# Tuning a minibinder against a GIY-YIG domain protein

The starting design is a 64-residue helical minibinder that rests mainly through its third helix on the strands of its target, a GIY-YIG domain-containing protein from the Bacteroidota/Chlorobiota group. All structures and binding outcomes here are computed, not measured.

Target sequence: MFDELEKYKQKDHFFFMGEEEEIYSVCNAPRAESGVYIVYALQGGGIELVYIGSSGKVNNKGKIRHQLGGLYDEIVGLHMFAKETRKKSLGQKLKAEKIEALDVYWYVTLDSENKDIPLFVKATIMQRFYEMSGRLPRWNKEF

Starting design: MPSREEIRREKQRLLDEAARRGDLERAAETVFEAYSEHGIELNVPKASKREILKTVFRIALANQ

Predicted structure:
């Protein structure tokens, strides 16, 4: 969907079927890398992009600040949801919304070959989504 | 014009047949068509559910 993300060499995706598995057992995102991720949901007869997220920062001395646990922890920690609702299992949340499955794509944007700030890449693809659809992804409450 | 329930029964029959034969691509196509064209959810075989739904995502994203 976003051609500019194809340049990143460290990328993959994983699939989550809700009730029959745990996201921590299927998430293949790296624990020590920073970048962006995109969540697609199968719901209501179609696939919907429901969230755009990121992990990692660069400080005012140019130092890369990998968040503890990297992209893995950002995704498995369910940061796509409000803090107060993270106690429920992801499977329960998906069932409540009648979502059949998620497909999660992740991309390392800060490494030895790429110096793209995760929040900037996130904002770029968020802006493109907004231009295409007139709204944010429905799990991105604001931006 | 077939009712939504008649469509669901026929698509479910086709899915069950494809699953019985191990025809994963046909099963995924049947599920994708049911979702995208009719807004219908089918009972996906548990033994093949993960792979069928992965293929559904592949088909759906390629069409976006």
């Amino acid at each position: 969907m976003f051609d500019e993300l194809e340049k990143y060499k460290q990328k993959d995706h994983f699939f989550f079927m809700g009730e029959e598995e745990e996201i921590y057992s299927v998430c293949n995102a790296p624990r020590a890398e920073s970048g962006v991720y995109i969540v697609y949901a199968l719901q209501g007869g179609g696939i919907e992009l429901v969230y755009i997220g990121s992990s990692g920062k660069v400080n005012n001395k140019g130092k890369i600040r990998h968040q503890l646990g990297g992209l893995y922890d950002e995704i498995v920690g369910l940061h796509m949801f409000a803090k107060e609702t993270r106690k429920k299992s992801l499977g329960q949340k998906l069932k409540a919304e009648k979502i059949e499955a998620l497909d999660v794509y992740w991309y390392v944007t800060l490494d030895s070959e790429n110096k793209d700030i995760p929040l900037f890449v996130k904002a770029t693809i968020m802006q493109r989504f907004y231009e295409m659809s007139g709204r944010l992804p429905r799990w991105n409450k604001e931006f | 014009m077939p009712s939504r329930e008649e469509i669901r029964r026929e698509k479910q029959r086709l899915l069950d047949e494809a699953a019985r034969r191990g025809d994963l691509e046909r099963a995924a196509e049947t599920v994708f068509e049911a979702y995208s064209e009719h807004g219908i959810e089918l009972n996906v075989p548990k033994a093949s559910k993960r792979e069928i739904l992965k293929t559904v995502f592949r088909i759906a994203l390629a069409n976006q």

Binder F57 lies against target F15, Y40, A41, L42, I47, A101, L102 and D103. Toward one end of the helix, binder R50 forms a salt bridge with target E21; toward the other, binder L61 meets target Y40 and Y105. Every mutation below is in the binder, and each trial is compared with the working design, the best so far.

## 1. What do R50L and K54P do?

Predicted affinity is far lower, and no reliable pose emerges. Leucine cannot keep R50's salt bridge to target E21. Proline replaces a lysine resting on target F15 and probably distorts helix 3.

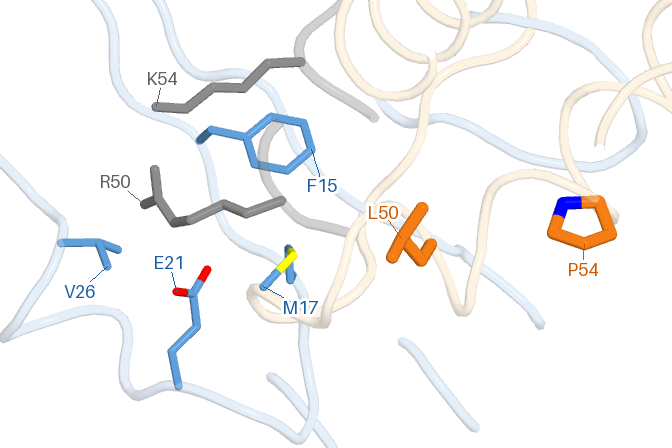
R50L and K54P overlaid on the earlier pose near target F15, M17 and E21, with old side chains gray, new ones orange and target residues blue. Only one of the repeated predictions is pictured each time, with dashes for its possible hydrogen bonds; the text goes by what most predictions agree on, which may be fewer bonds.

## 2. How do K54W and Q64L fare?

The pair is predicted to diminish binding sharply, leaving the placement uncertain. Tryptophan may be too bulky beside target F15, while leucine removes the polar amide from the terminal residue, next to target M1.

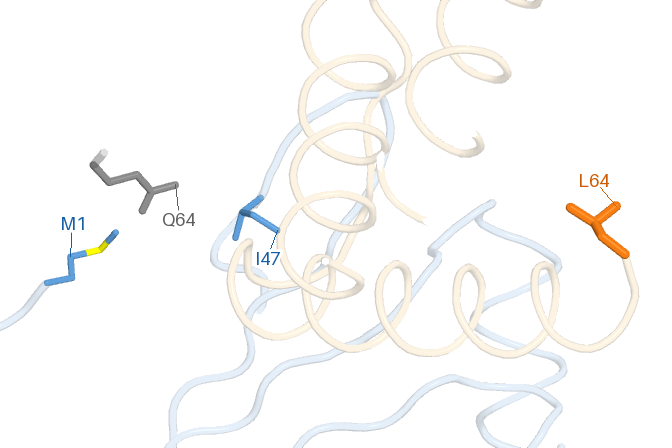
Q64L overlaid on the earlier pose near target M1 and I47.

## 3. What follows from K49E and Q64G?

Predicted affinity drops steeply, with no dependable pose. K49 lies against target M17, and reversing its charge may repel nearby target E20. Glycine also removes the side chain touching target M1.

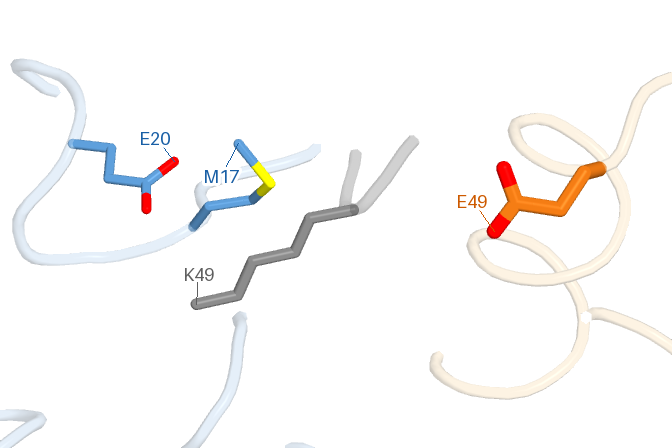
K49E overlaid on the earlier pose near target M17 and E20.

## 4. How do K46Y and A60V affect binding?

They are predicted to diminish it greatly, and the docking becomes unclear. Tyrosine removes a positive charge that grazes target E20. Branched valine suits a helix less than alanine does and may crowd target I47.

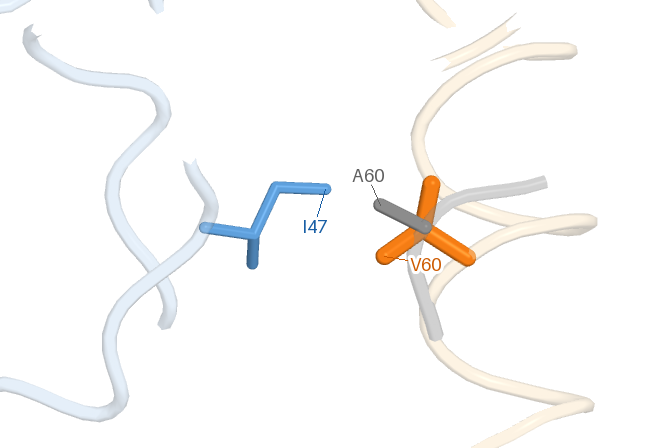
A60V beside target I47.

## 5. What comes of K49I and L61D?

Predicted affinity is much lower, without a trustworthy pose. Aspartate puts charge where leucine covers target Y40 and Y105, close to acidic target D103, a likely mismatch. Losing K49's charge beside target M17 could contribute.

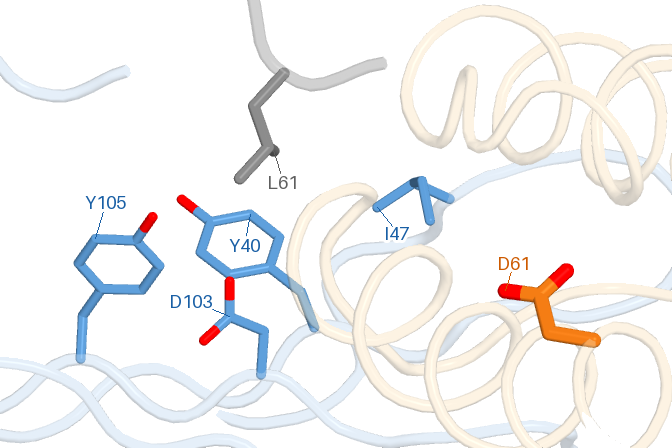
L61D overlaid on the earlier pose near target Y40, D103 and Y105.

## 6. What about E41R, R50A and L61R?

Together they are predicted to diminish binding severely, and the complex is unresolved. Arginine at loop position 41 should relieve repulsion from target E100. However, R50A gives up the bridge to target E21, and L61R brings charge to the target's tyrosines.

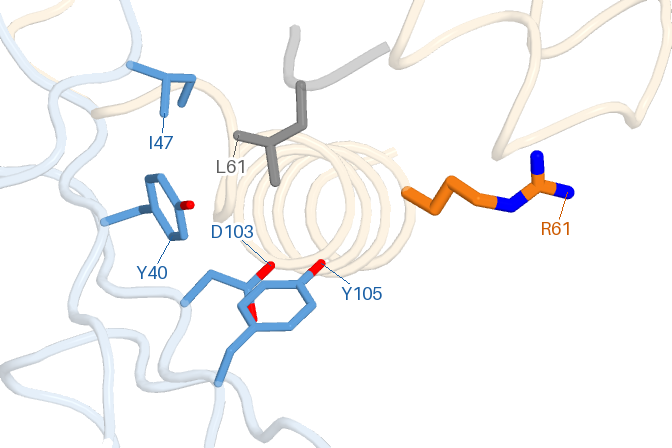
L61R overlaid on the earlier pose near target Y40, D103 and Y105.

## 7. Where do R50W, F57I and Q64L lead?

Predicted affinity falls a long way, and no pose is convincing. The charge paired with target E21, the central aromatic ring and the amide beside target M1 all go at once, so blame cannot be assigned.

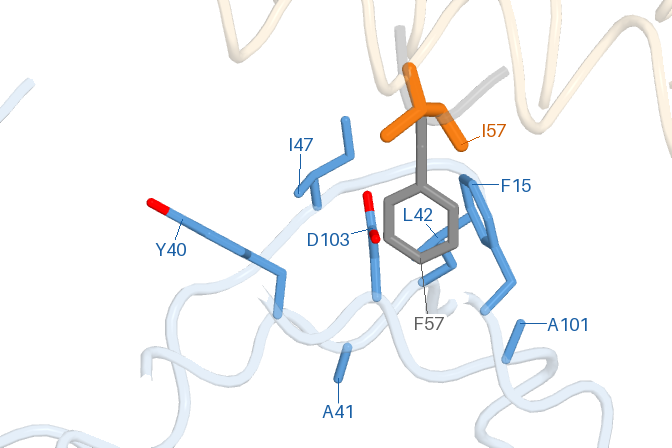
F57I among target F15, Y40, L42 and I47.

## 8. What happens with N43E and L53S?

Predicted affinity is higher, and this becomes the working design. Loop position 43 has no lasting target contact before or after. In helix 3, L53 lies on target F15 and L42, whereas the smaller serine touches target M17.

Binder K49 loses its packing on target M17, and R50 loses its backbone hydrogen bond and packing with target F15 but keeps its salt bridge. These contacts do not explain the gain.

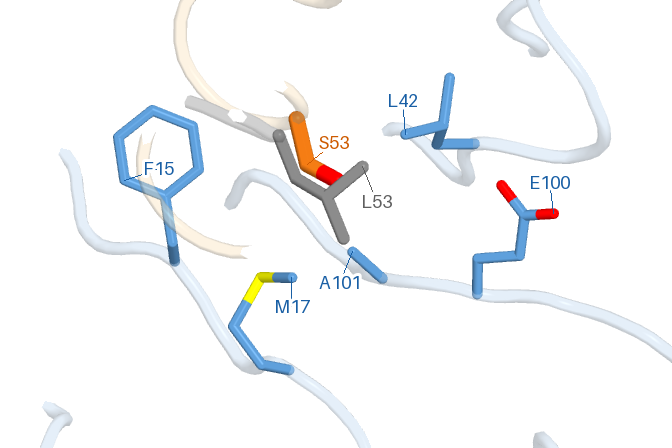
L53S near target F15, M17 and L42.

## 9. What do R50A, S53D and A60E bring?

They bring far lower predicted affinity and an uncertain pose. The bridge to target E21 is gone, and new acids land beside target M17 and I47, nonpolar side chains that probably offer charges little support.

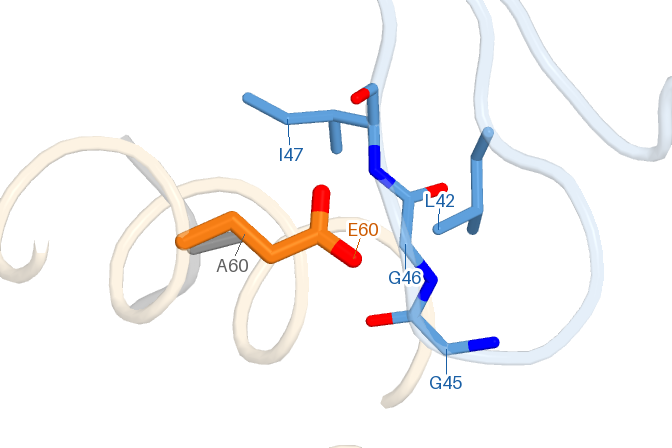
A60E overlaid on the earlier pose near target L42 and I47.

## 10. How do E41T and K49L perform?

This combination is predicted to diminish binding markedly, with no credible docking. E41 now rests on target G44, and K49 only brushes target M17. Such light contacts hardly explain the loss, though both mutations remove a charge.

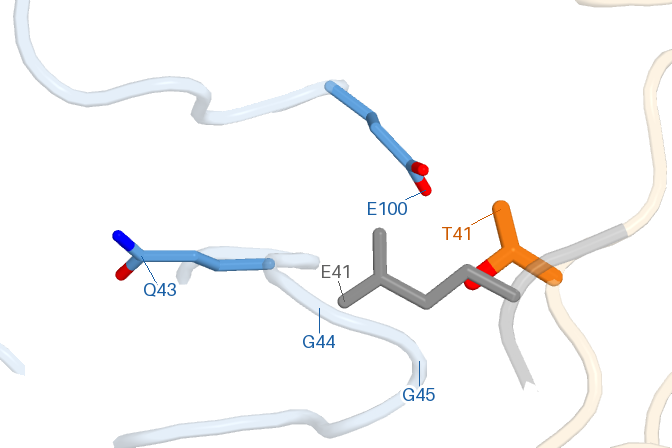
E41T near target Q43, G44 and E100.

## 11. What results from V56L, F57I and A60G?

Predicted affinity is lower. In helix 3, L56 keeps valine's contacts with target L42 and G45, while G60 only skims target I47. Isoleucine at 57 retains target F15, L42, I47 and D103 but loses Y40, A41, A101 and L102, suggesting that it underfills the site. Binder R50 and S53 gain target F15, while R50 leaves target M17 and Q64 leaves target I47.

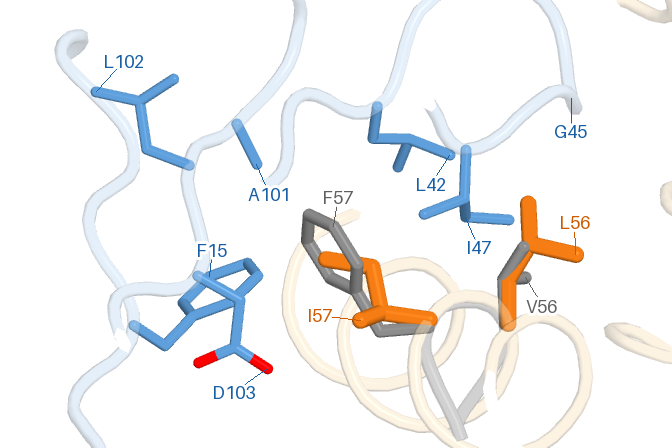
F57I and V56L near target F15, L42 and I47.

## 12. What is the effect of K54D and Q64D?

Predicted affinity is far lower, and the binder's position is in doubt. Short, charged aspartates seem poor substitutes for the longer side chains lying on target F15 and I47.

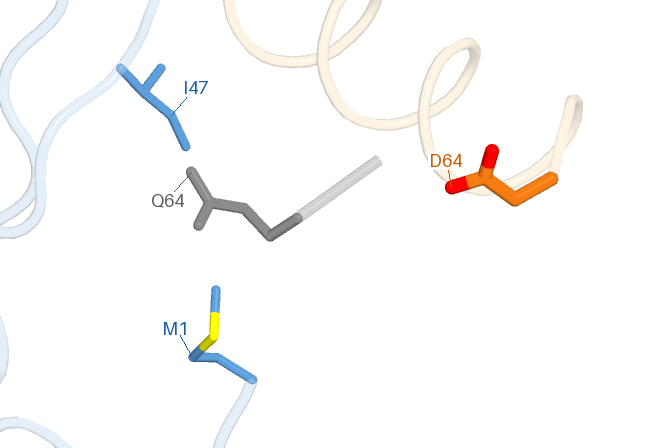
Q64D overlaid on the earlier pose near target M1 and I47.

## 13. How do F57Y and Q64F turn out?

They are predicted to diminish binding heavily, with no reliable pose. Tyrosine's hydroxyl may lack room or a partner among target F15, Y40 and L42. The bulky F64, replacing a contact with target I47, could also be responsible.

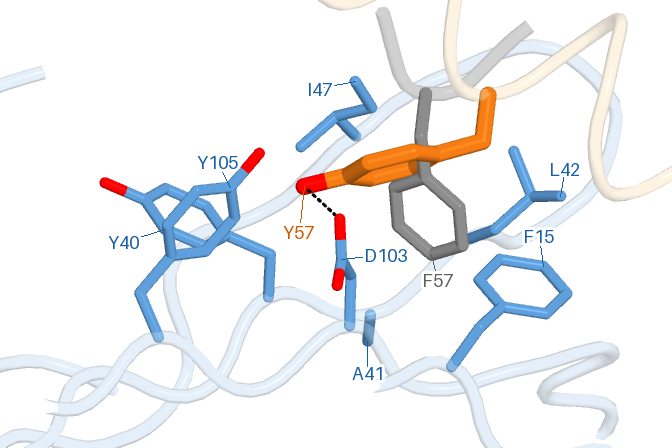
F57Y among target F15, Y40, L42 and I47.

## 14. What do R50W and F57I do as a pair?

Predicted affinity is much lower, and the pose is unsettled. Since F57I retains a pose in trial 11, suspicion falls on replacing the bridge to target E21 with a bulky ring, although the accompanying mutations differ.

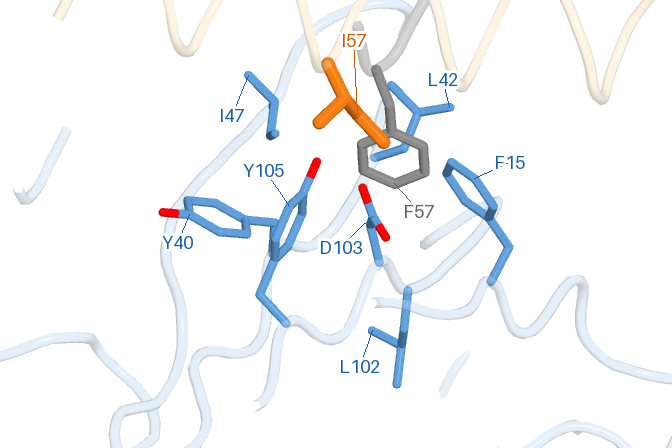
F57I near target F15, L42, I47 and D103.

## 15. What follows from F57R and A60R?

Predicted affinity plunges, leaving no clear docking. Both positions face target I47, and burying long, charged side chains in this largely nonpolar patch is probably costly, even with target D103 nearby.

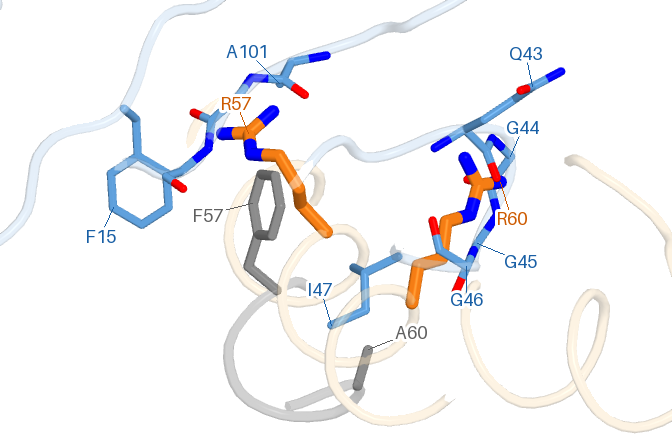
F57R and A60R overlaid on the earlier pose near target F15, I47 and D103.

## 16. How do Y35H and E41D fare?

The pair is predicted to boost binding and joins the working design. In helix 2, histidine keeps tyrosine's contacts with target G45 and G46 but gives up G44. Aspartate stays on target G44, as glutamate does. Shorter side chains may fit this glycine-rich turn better, but neither mutation is tested alone.

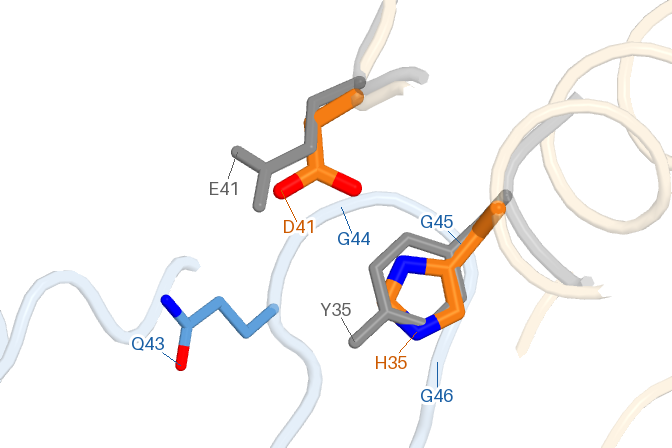
Y35H and E41D beside target G44, G45 and G46.

## 17. What comes of F32Y, A60G and L61I?

Predicted affinity is higher, so all three are carried forward. Position 32, in helix 2, grazes target G45 with either ring. I61 keeps target Y40 and Y105 and trades I47 for D103, perhaps a better nonpolar fit. G60 loosens the contact with target I47, and binder Q64 stops packing there. A60G also appears in the loss in trial 11, so its own effect is unclear.

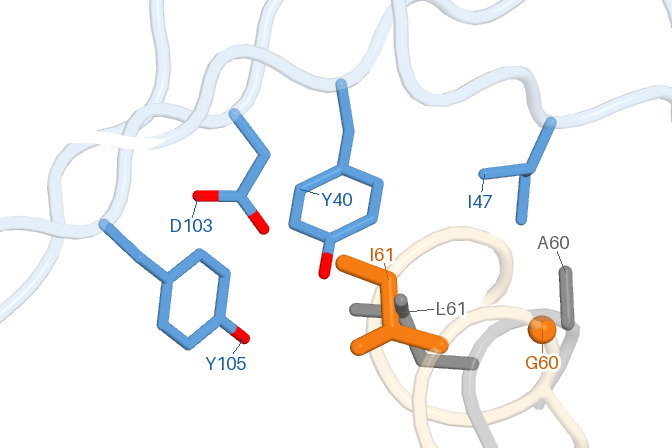
L61I and A60G near target Y40, I47, D103 and Y105.

## 18. What happens with H35F and K54R?

These mutations are predicted to diminish binding drastically, and no dependable pose remains. Phenylalanine removes polar atoms beside target G45 and G46, while arginine brings a broader tip to target F15. The earlier contacts do little to explain so large a loss.

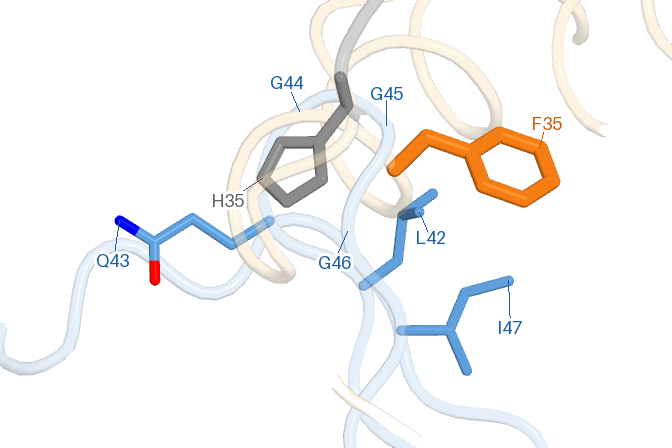
H35F overlaid on the earlier pose near target G45 and G46.

## 19. Where do H35R and D41Y lead?

Predicted affinity is about the same, and the working design stays. R35 keeps target G45 and G46, adds G44 and hydrogen-bonds to the backbone of target Q43. Y41 touches target Q43 as well as G44, and binder V56 gains target L42 and I47. The turn evidently admits longer side chains, but extra contacts bring no predicted gain.

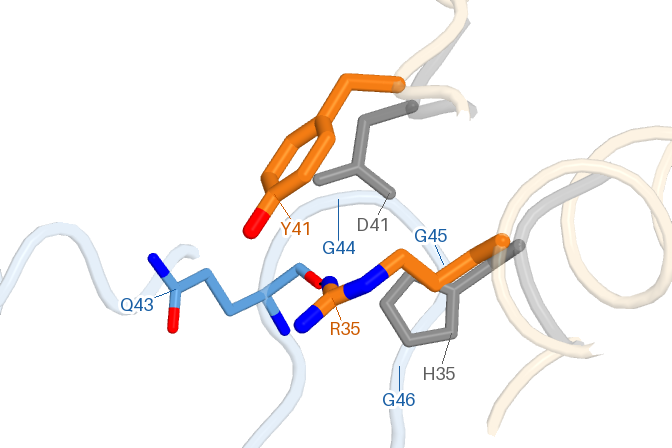
H35R and D41Y beside target Q43, G44, G45 and G46.

## What this target wants from a binder

The best design comes from trial 17 and carries F32Y, Y35H, E41D, N43E, L53S, A60G and L61I. Its predicted affinity is far higher than the starting design's, and its interface is modelled with confidence.

Final design: MPSREEIRREKQRLLDEAARRGDLERAAETVYEAHSEHGIDLEVPKASKREISKTVFRIGIANQ

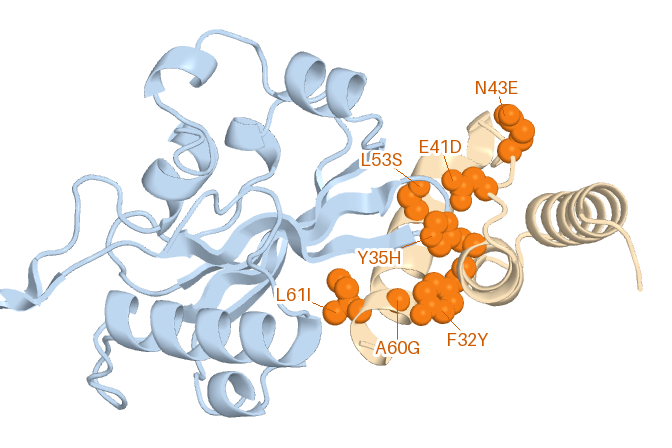
The final complex, with the target pale blue, the binder pale orange and side chains that differ from the start as orange spheres.

The predictions favor phenylalanine at binder position 57, filling the patch around target F15, Y40, L42 and I47, and an aliphatic residue at 61 against target Y40 and Y105. They favor arginine at 50 for target E21, with lysine at 54 and a small serine at 53 on target F15. Glutamine at 64 ends up touching target M1 and hydrogen-bonding to the backbone of target I47. Position 60 does best kept small, while the target's glycine turn accepts histidine or arginine at 35 and aspartate or tyrosine at 41.

The predictions disfavor charges at 57, 60 and 61, proline within helix 3, and replacing K49, R50, K54, F57 or Q64. Because every trial combines mutations, these preferences remain inferences.